Q: The target is guanylate kinase from Planctomycetia: MRNDPSTAECVASGLPTGSELRAPHSTLRAPLIVVSGPSGVGKTTVVDRLLAETKASLPLRRAVTATTRGERPGEVDGTDYHFWSEDEFRRAIDDDRLLEHAVVFGRDFYGTPKSEVDPHRARGTGVILVIDVQGAARVREKLPNDHLSVFIEPPNFPELEARLRGRNDTSEERIKRRLATAQEELARANEFQHRIVNRELSEAVRELERVIRERFNT

The starting minibinder is: MLYEDFDEYYEELLREAIEKDSDEARELLEEAADYFFDYRRGDNDDDFDDFEEAMEEVKEILAQ

Backbone model:
């Protein structure tokens, strides 16, 4: 009888009760949650509020990005970023130790170490990635059936524009650039499993919590 | 896509800063890259504005 390792079913199946002979076969992992959204939509505010409000009731963490950019005064290695050398980063790529990675301007690498994700999920902690739409696509390619993806979006484009214009310190030229970038990001919203409209912050937070809790129960 | 257009924008200004031997422009380009980096990781919505402001300042320096 063949038993495909990849099916640890079911995987093991963390599976189903039936053969559950064992608590140890509780191999279901806590969710990996990918949160994205256009610039100016408030996605970071939604996630920060969620983490604060669920601290006592839902085991969640944000993954810490690894980067080759230099540490700045006031930043803390292991908290703000993992600050790696270029050699260390390239070895991590070669060893498949990154969930996703990219380069900025051909100079600095960044990525999500698997060590920031896999052991935490195995212990029952959900892991949140707050990343751009390209990073989200890389996670989807790597883990197409093992992630929860959420796109935070404005109620409509005019309201996003109004939010950006209300910040008085932004020139018309920059507002146009931000809107153009946001349009490109919004065009990719249909790549995500869930779309949450940030009309009211508390409602967006409750909806994100609901979606995440639902994934914990499945 | 739009992010890749920023690669060309950055590289063009970096090339000009090197050609003009402008240490001030190169240092500011490093700061701009850090802002765009932080924006891409989703940590702060304002990082995109800081990137754009730094890039505009680079252009002003190089135009002198």
């Amino acid at each position: 009888m063949r038993n495909d390792p990849s099916t640890a079913e079911c995987v093991a199946s963390g599976l189903p009760t039936g053969s559950e002979l064992r608590a140890p076969h509780s191999t279901l992992r806590a969710p990996l949650i990918v949160v994205s959204g256009p610039s100016g939509v408030g996605k970071t505010t939604v996630v920060d509020r969620l983490l604060a409000e669920t601290k006592a009731s839902l085991p969640l963490r944000r993954a810490v990005t690894a980067t080759t950019r230099g540490e700045r005064p006031g930043e803390v290695d292991g908290t703000d970023y993992h600050f790696w050398s270029e050699d260390e980063f390239r070895r991590a790529i070669d060893d498949d130790r990154l969930l996703e990675h990219a380069v900025v301007f051909g100079r600095d690498f960044y990525g999500t170490p698997k060590s920031e994700v896999d052991p935490h999920r195995a212990r029952g902690t959900g892991v949140i990635l707050v990343i751009d739409v390209q990073g989200a696509a890389r996670v989807r390619e790597k883990l197409p059936n093992d992630h929860l993806s959420v796109f935070i979006e404005p109620p409509n484009f005019p309201e996003l524009e109004a939010r950006l214009r209300g910040r008085n310190d932004t020139s018309e030229e920059r507002i146009k650039r931000r809107l153009a970038t946001a349009q490109e990001e919004l065009a990719r919203a249909n790549e995500f499993q869930h779309r949450i409209v940030n009309r009211e912050l508390s409602e967006a937070v409750r909806e994100l919590e609901r979606v995440i809790r639902e994934r914990f129960n499945t | 896509m739009l992010y890749e257009d920023f690669d060309e924008y950055y590289e063009e200004l970096l090339r000009e800063a090197i050609e003009k031997d402008s240490d001030e422009a190169r240092e500011l380009l490093e700061e701009a890259a850090d802002y765009f980096f932080d924006y891409r990781r989703g940590d702060n919505d304002d990082d995109f504005d800081d990137f754009e402001e730094a890039m505009e300042e680079v252009k002003e320096i190089l135009a002198q």

A: All structures here are computer models, and the effects on binding are predicted from them, not measured.

Q: What does A33S, in the binder's second helix, do in the first round?

A: Predicted binding is essentially unchanged, so the starting design remains the template. Like alanine, serine rests against the target's Phe105 and Arg107. It adds a hydrogen bond to Arg107, perhaps offset by binder Asp34 losing its salt bridge to target Arg72.

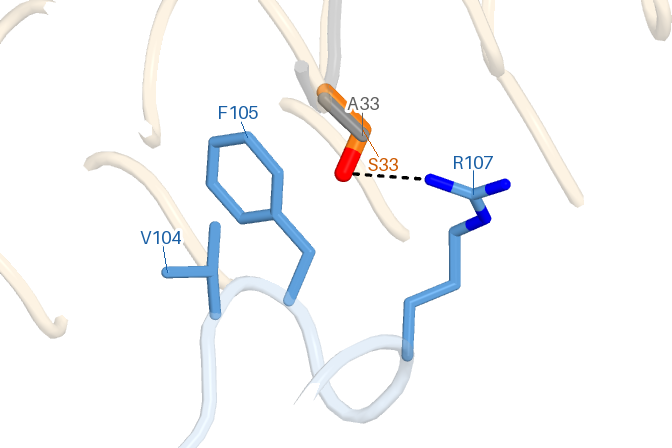
A33S beside target Phe105 and Arg107, with the old side chain gray, the new one orange and target residues blue. Only one of the repeated predictions is pictured each time, with dashes for its possible hydrogen bonds; the discussion ignores those that don't recur across predictions.

Q: What about R40L, in the same helix?

A: It brings a predicted gain and enters the template. Arginine bonded with the target's Tyr110, Gln134 and Asp132, but sat near its positive Arg138. Leucine only grazes the target, so relief from charge repulsion may outweigh the lost bonds.

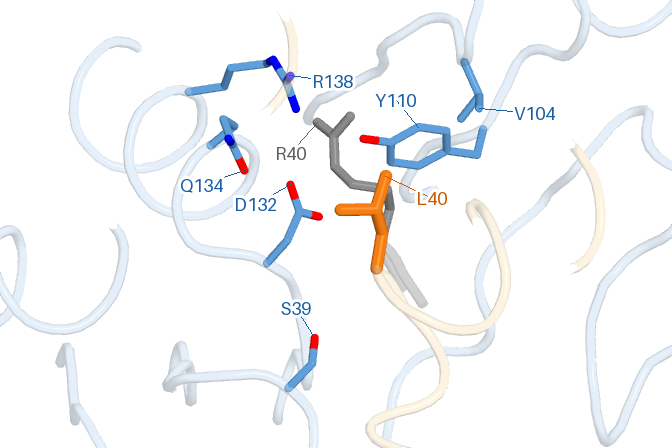
R40L with target Tyr110, Asp132, Gln134 and Arg138.

Q: And L2K, near the binder's N-terminus?

A: It ranks about level, and the template stays. Leucine lay against target Thr181, whereas lysine lies against Glu184 without forming a salt bridge.

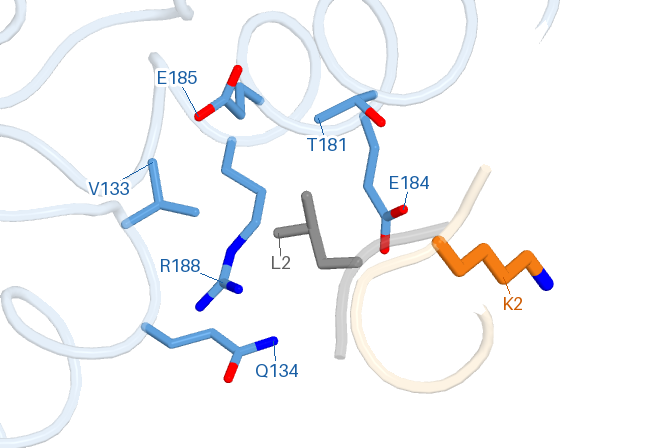
L2K with target Thr181 and Glu184.

Q: How do F36L and Y39K in helix 2 fare with E52D in helix 3?

A: The predicted loss is large, and none is kept. In the template, Phe36 touches target Phe105, Tyr39 meets target Ser39 and Thr181, and Glu52 pairs with target Arg177. The variant cannot be placed reliably, so its contacts offer no explanation.

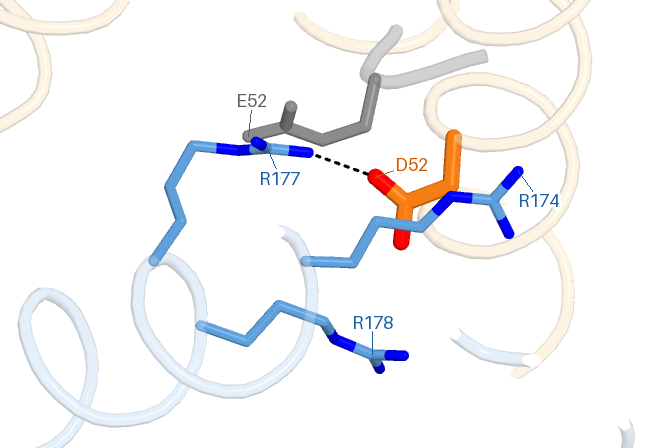
E52D with target Arg174, Arg177 and Arg178.

Q: What happens with D45S, in the loop between those helices?

A: Predicted binding is reduced, so aspartate stays. A salt bridge to target Arg178 gives way to a hydrogen bond to Arg167, suggesting that negative charge suits this arginine-rich patch.

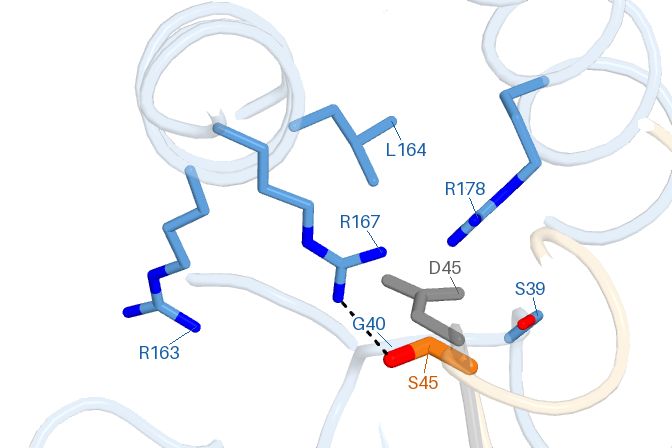
D45S with target Arg167 and Arg178.

Q: Suppose D38S in helix 2 is paired with F48P in helix 3?

A: The modelled interface deteriorates sharply, and both are dropped. Serine gives up Asp38's salt bridges to target Arg69 and Arg72, while proline loses Phe48's packing against target Arg177 and Arg178. Proline can also distort a helix, so either mutation could be responsible.

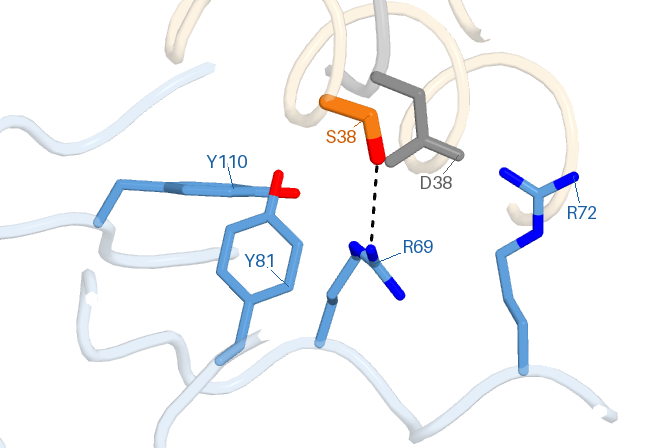
D38S with target Arg69, Arg72 and Tyr81.

Q: How does F37D, in helix 2, do alone?

A: It ranks far lower and is discarded. The ring touched the target's Thr67, Arg69, Tyr81, Val104 and Tyr110; aspartate reaches only Val104 and Tyr110. Pressing a charge against these largely nonpolar side chains probably costs it favorable contact with water.

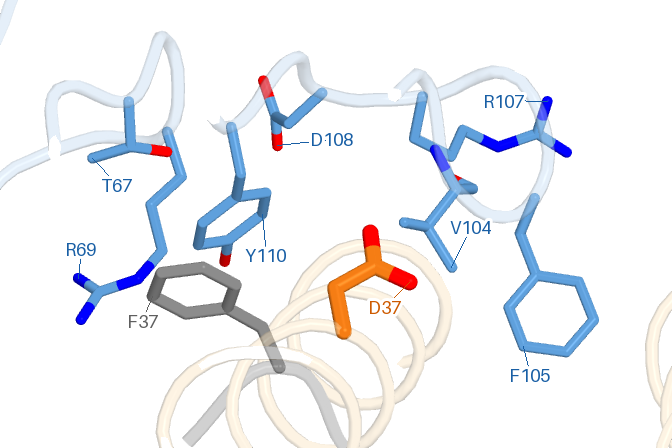
F37D with target Arg69, Val104 and Tyr110.

Q: And E53D, in helix 3?

A: This mutation is computed to be favorable and joins the template. Glutamate hardly met target Arg174, whereas aspartate forms a salt bridge with it. The charge is the same, so the shorter side chain presumably positions it better.

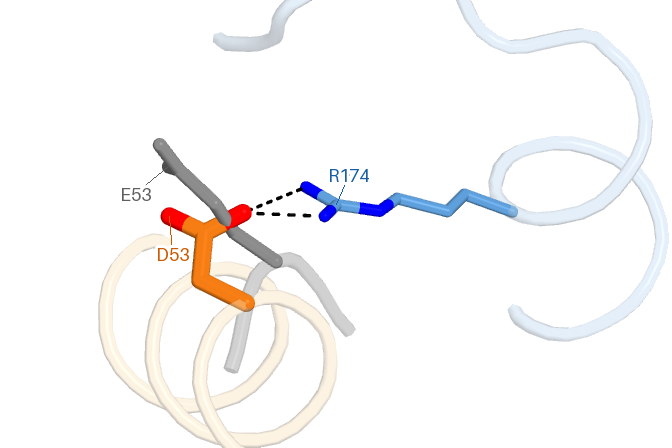
E53D with target Arg174.

Q: What comes of F6L and Y9W in helix 1, together with A33S?

A: Predicted binding is improved, and all three carry forward. Leucine keeps phenylalanine's contacts with target Phe105 and Arg177. Tryptophan reaches Arg177, where tyrosine had no stable partner, while position 33 still only brushes the target. A broad ring against arginine is a plausible benefit, but this round does not isolate it.

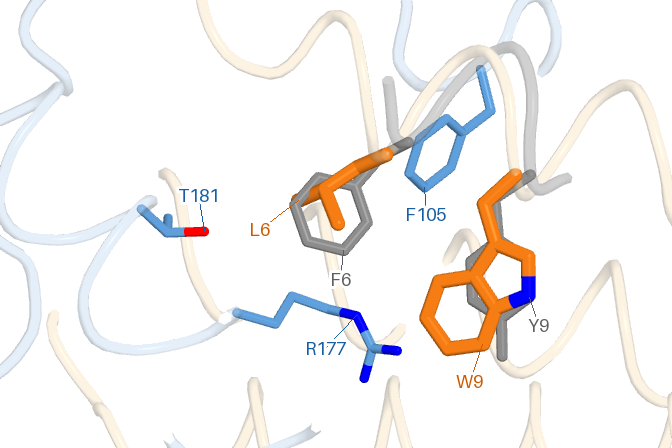
F6L and Y9W with target Phe105 and Arg177.

Q: What about two loop mutations, L2V and D43M?

A: There is no clear predicted change, so neither is adopted. Valine keeps target Gln134 and trades Glu184 for Val133 and Arg188. Methionine abandons aspartate's polar bonds with target Lys43 and Thr44 to lie against Asp80 and Tyr81. These exchanges may roughly cancel.

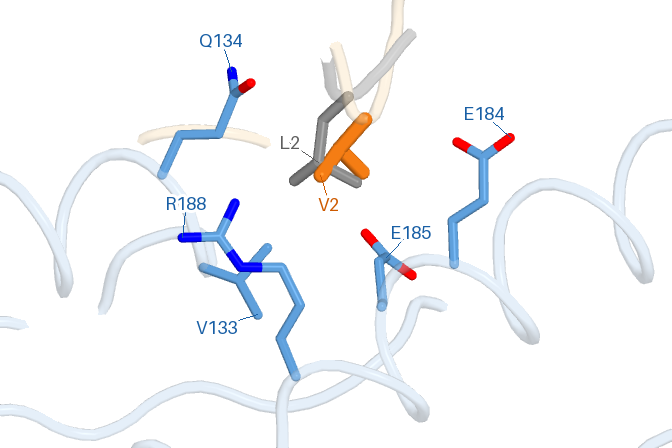
L2V with target Val133, Gln134, Glu184 and Arg188.

Q: How does the combination of D38S, Y39D and F48W rank?

A: Far lower, leaving the template as it is. There, Asp38 pairs with target Arg69 and Arg72, Tyr39 hydrogen-bonds to target Glu185, and Phe48 leans on target Arg177, Arg178 and Thr181. No dependable arrangement emerges for the variant, so the cause is unresolved.

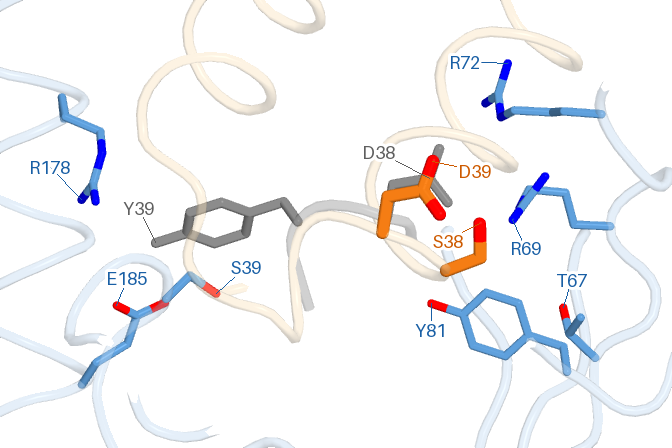
Y39D and D38S, laid onto the template's pose, with target Ser39, Arg69, Arg72 and Glu185.

Q: And D7N in helix 1 with F48A?

A: The pair is computed to be strongly unfavorable and is set aside. Asparagine preserves the contact with target Phe105, but alanine retains only Arg178 from the target patch that the ring covered. Lost packing is the likelier cause, although Asp7's charge disappears too.

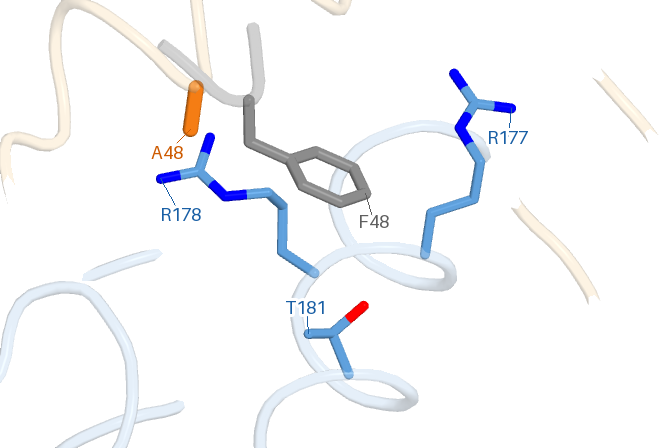
F48A with target Arg177, Arg178 and Thr181.

Q: What do D38N and F48R do alongside E56Q in helix 3?

A: They give a large predicted loss, and the template stands. Asparagine hydrogen-bonds to target Arg69 and Tyr81 in place of Asp38's salt bridges, and glutamine loses Glu56's bridge to target Arg174. Arg48 keeps only target Thr181. All three make the binder more positive, which probably suits these arginines poorly.

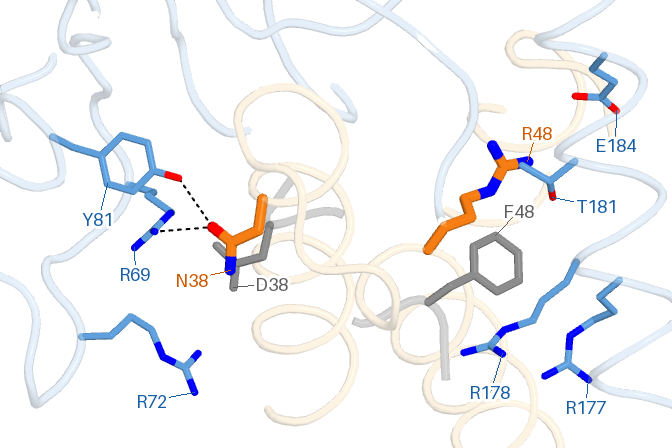
F48R and D38N with target Arg69, Arg72, Arg178 and Thr181.

Q: What about R26L and F37G, both in helix 2?

A: The design ranks higher and becomes the template. Position 26 has no lasting target contact before or after, and glycine gives up most of the ring's packing, so direct contacts do not explain the gain. Binder Asp38 and Arg41 newly settle against target Tyr81 and Gly111, respectively. Glycine may make room without the charge that F37D introduced, but R26L could also contribute.

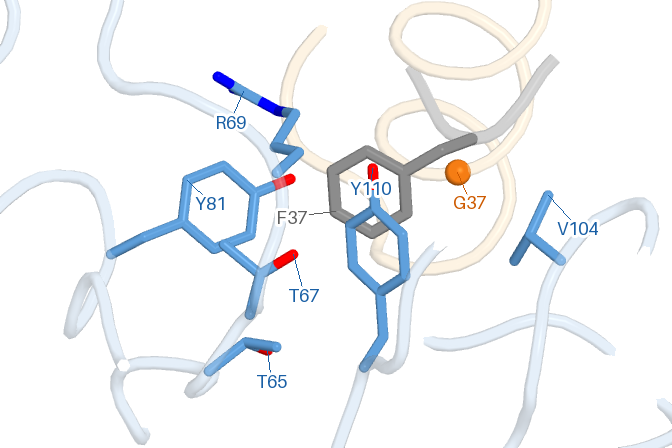
F37G with target Tyr81, Val104 and Tyr110.

Q: And S33T and R41L in helix 2, with E52F in helix 3?

A: Predicted binding is greatly reduced, so none is retained. Leucine still touches target Tyr110 and Ile131 but loses Arg41's salt bridge to target Glu100 and its hydrogen bonds. Phenylalanine replaces Glu52's bridges to target Arg174 and Arg178 with packing alone. Threonine sits more snugly than serine around target Phe105, apparently without making up for those polar losses.

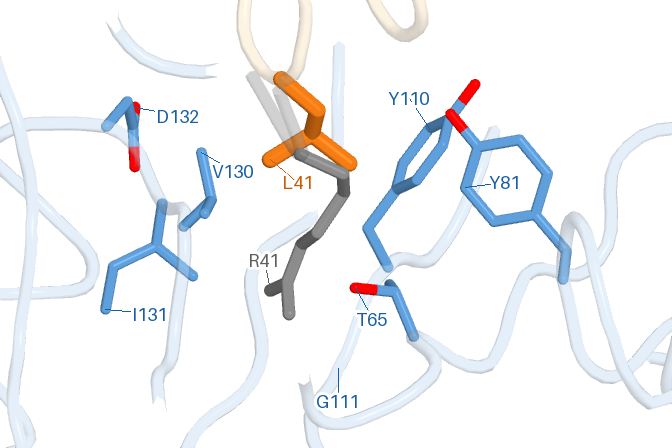
R41L with target Thr65, Tyr110 and Ile131.

Q: Which design is best overall?

A: The one carrying F6L, Y9W, R26L, A33S, F37G, R40L and E53D, which ranks far above the start and has a confidently modelled interface: MLYEDLDEWYEELLREAIEKDSDEALELLEEASDYFGDYLRGDNDDDFDDFEDAMEEVKEILAQ

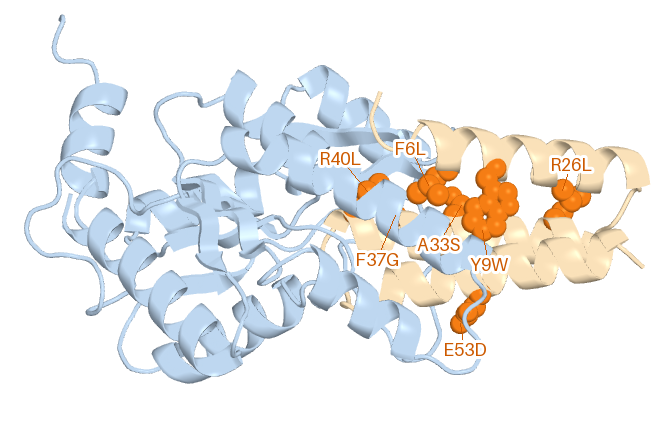
The final complex, with the target pale blue, the binder pale orange and side chains that differ from the start as orange spheres.

Q: What does this target want from a binder?

A: The predictions favor acidic side chains facing its arginines: binder Asp38 at target Arg69 and Arg72, and binder Asp49, Glu52 and Asp53 around target Arg174. Single mutations support aspartate at binder positions 45 and 53, and leucine over arginine at 40. Binder Arg41 is a positive charge that appears worth keeping, paired with target Glu100.

They also favor aromatic packing: binder Tyr10, Phe36 and Phe51 around target Phe105, Trp9 on target Arg177, Tyr39 by target Ser39, and Phe48 on target Arg178 and Thr181. That evidence comes from contacts and combined mutations, so individual contributions are uncertain. Position 37 can do without its ring, at least as glycine alongside R26L.

The models argue against aspartate at 37, and against combinations that replace Phe48 or strip the salt bridges from positions 38, 41 and 52.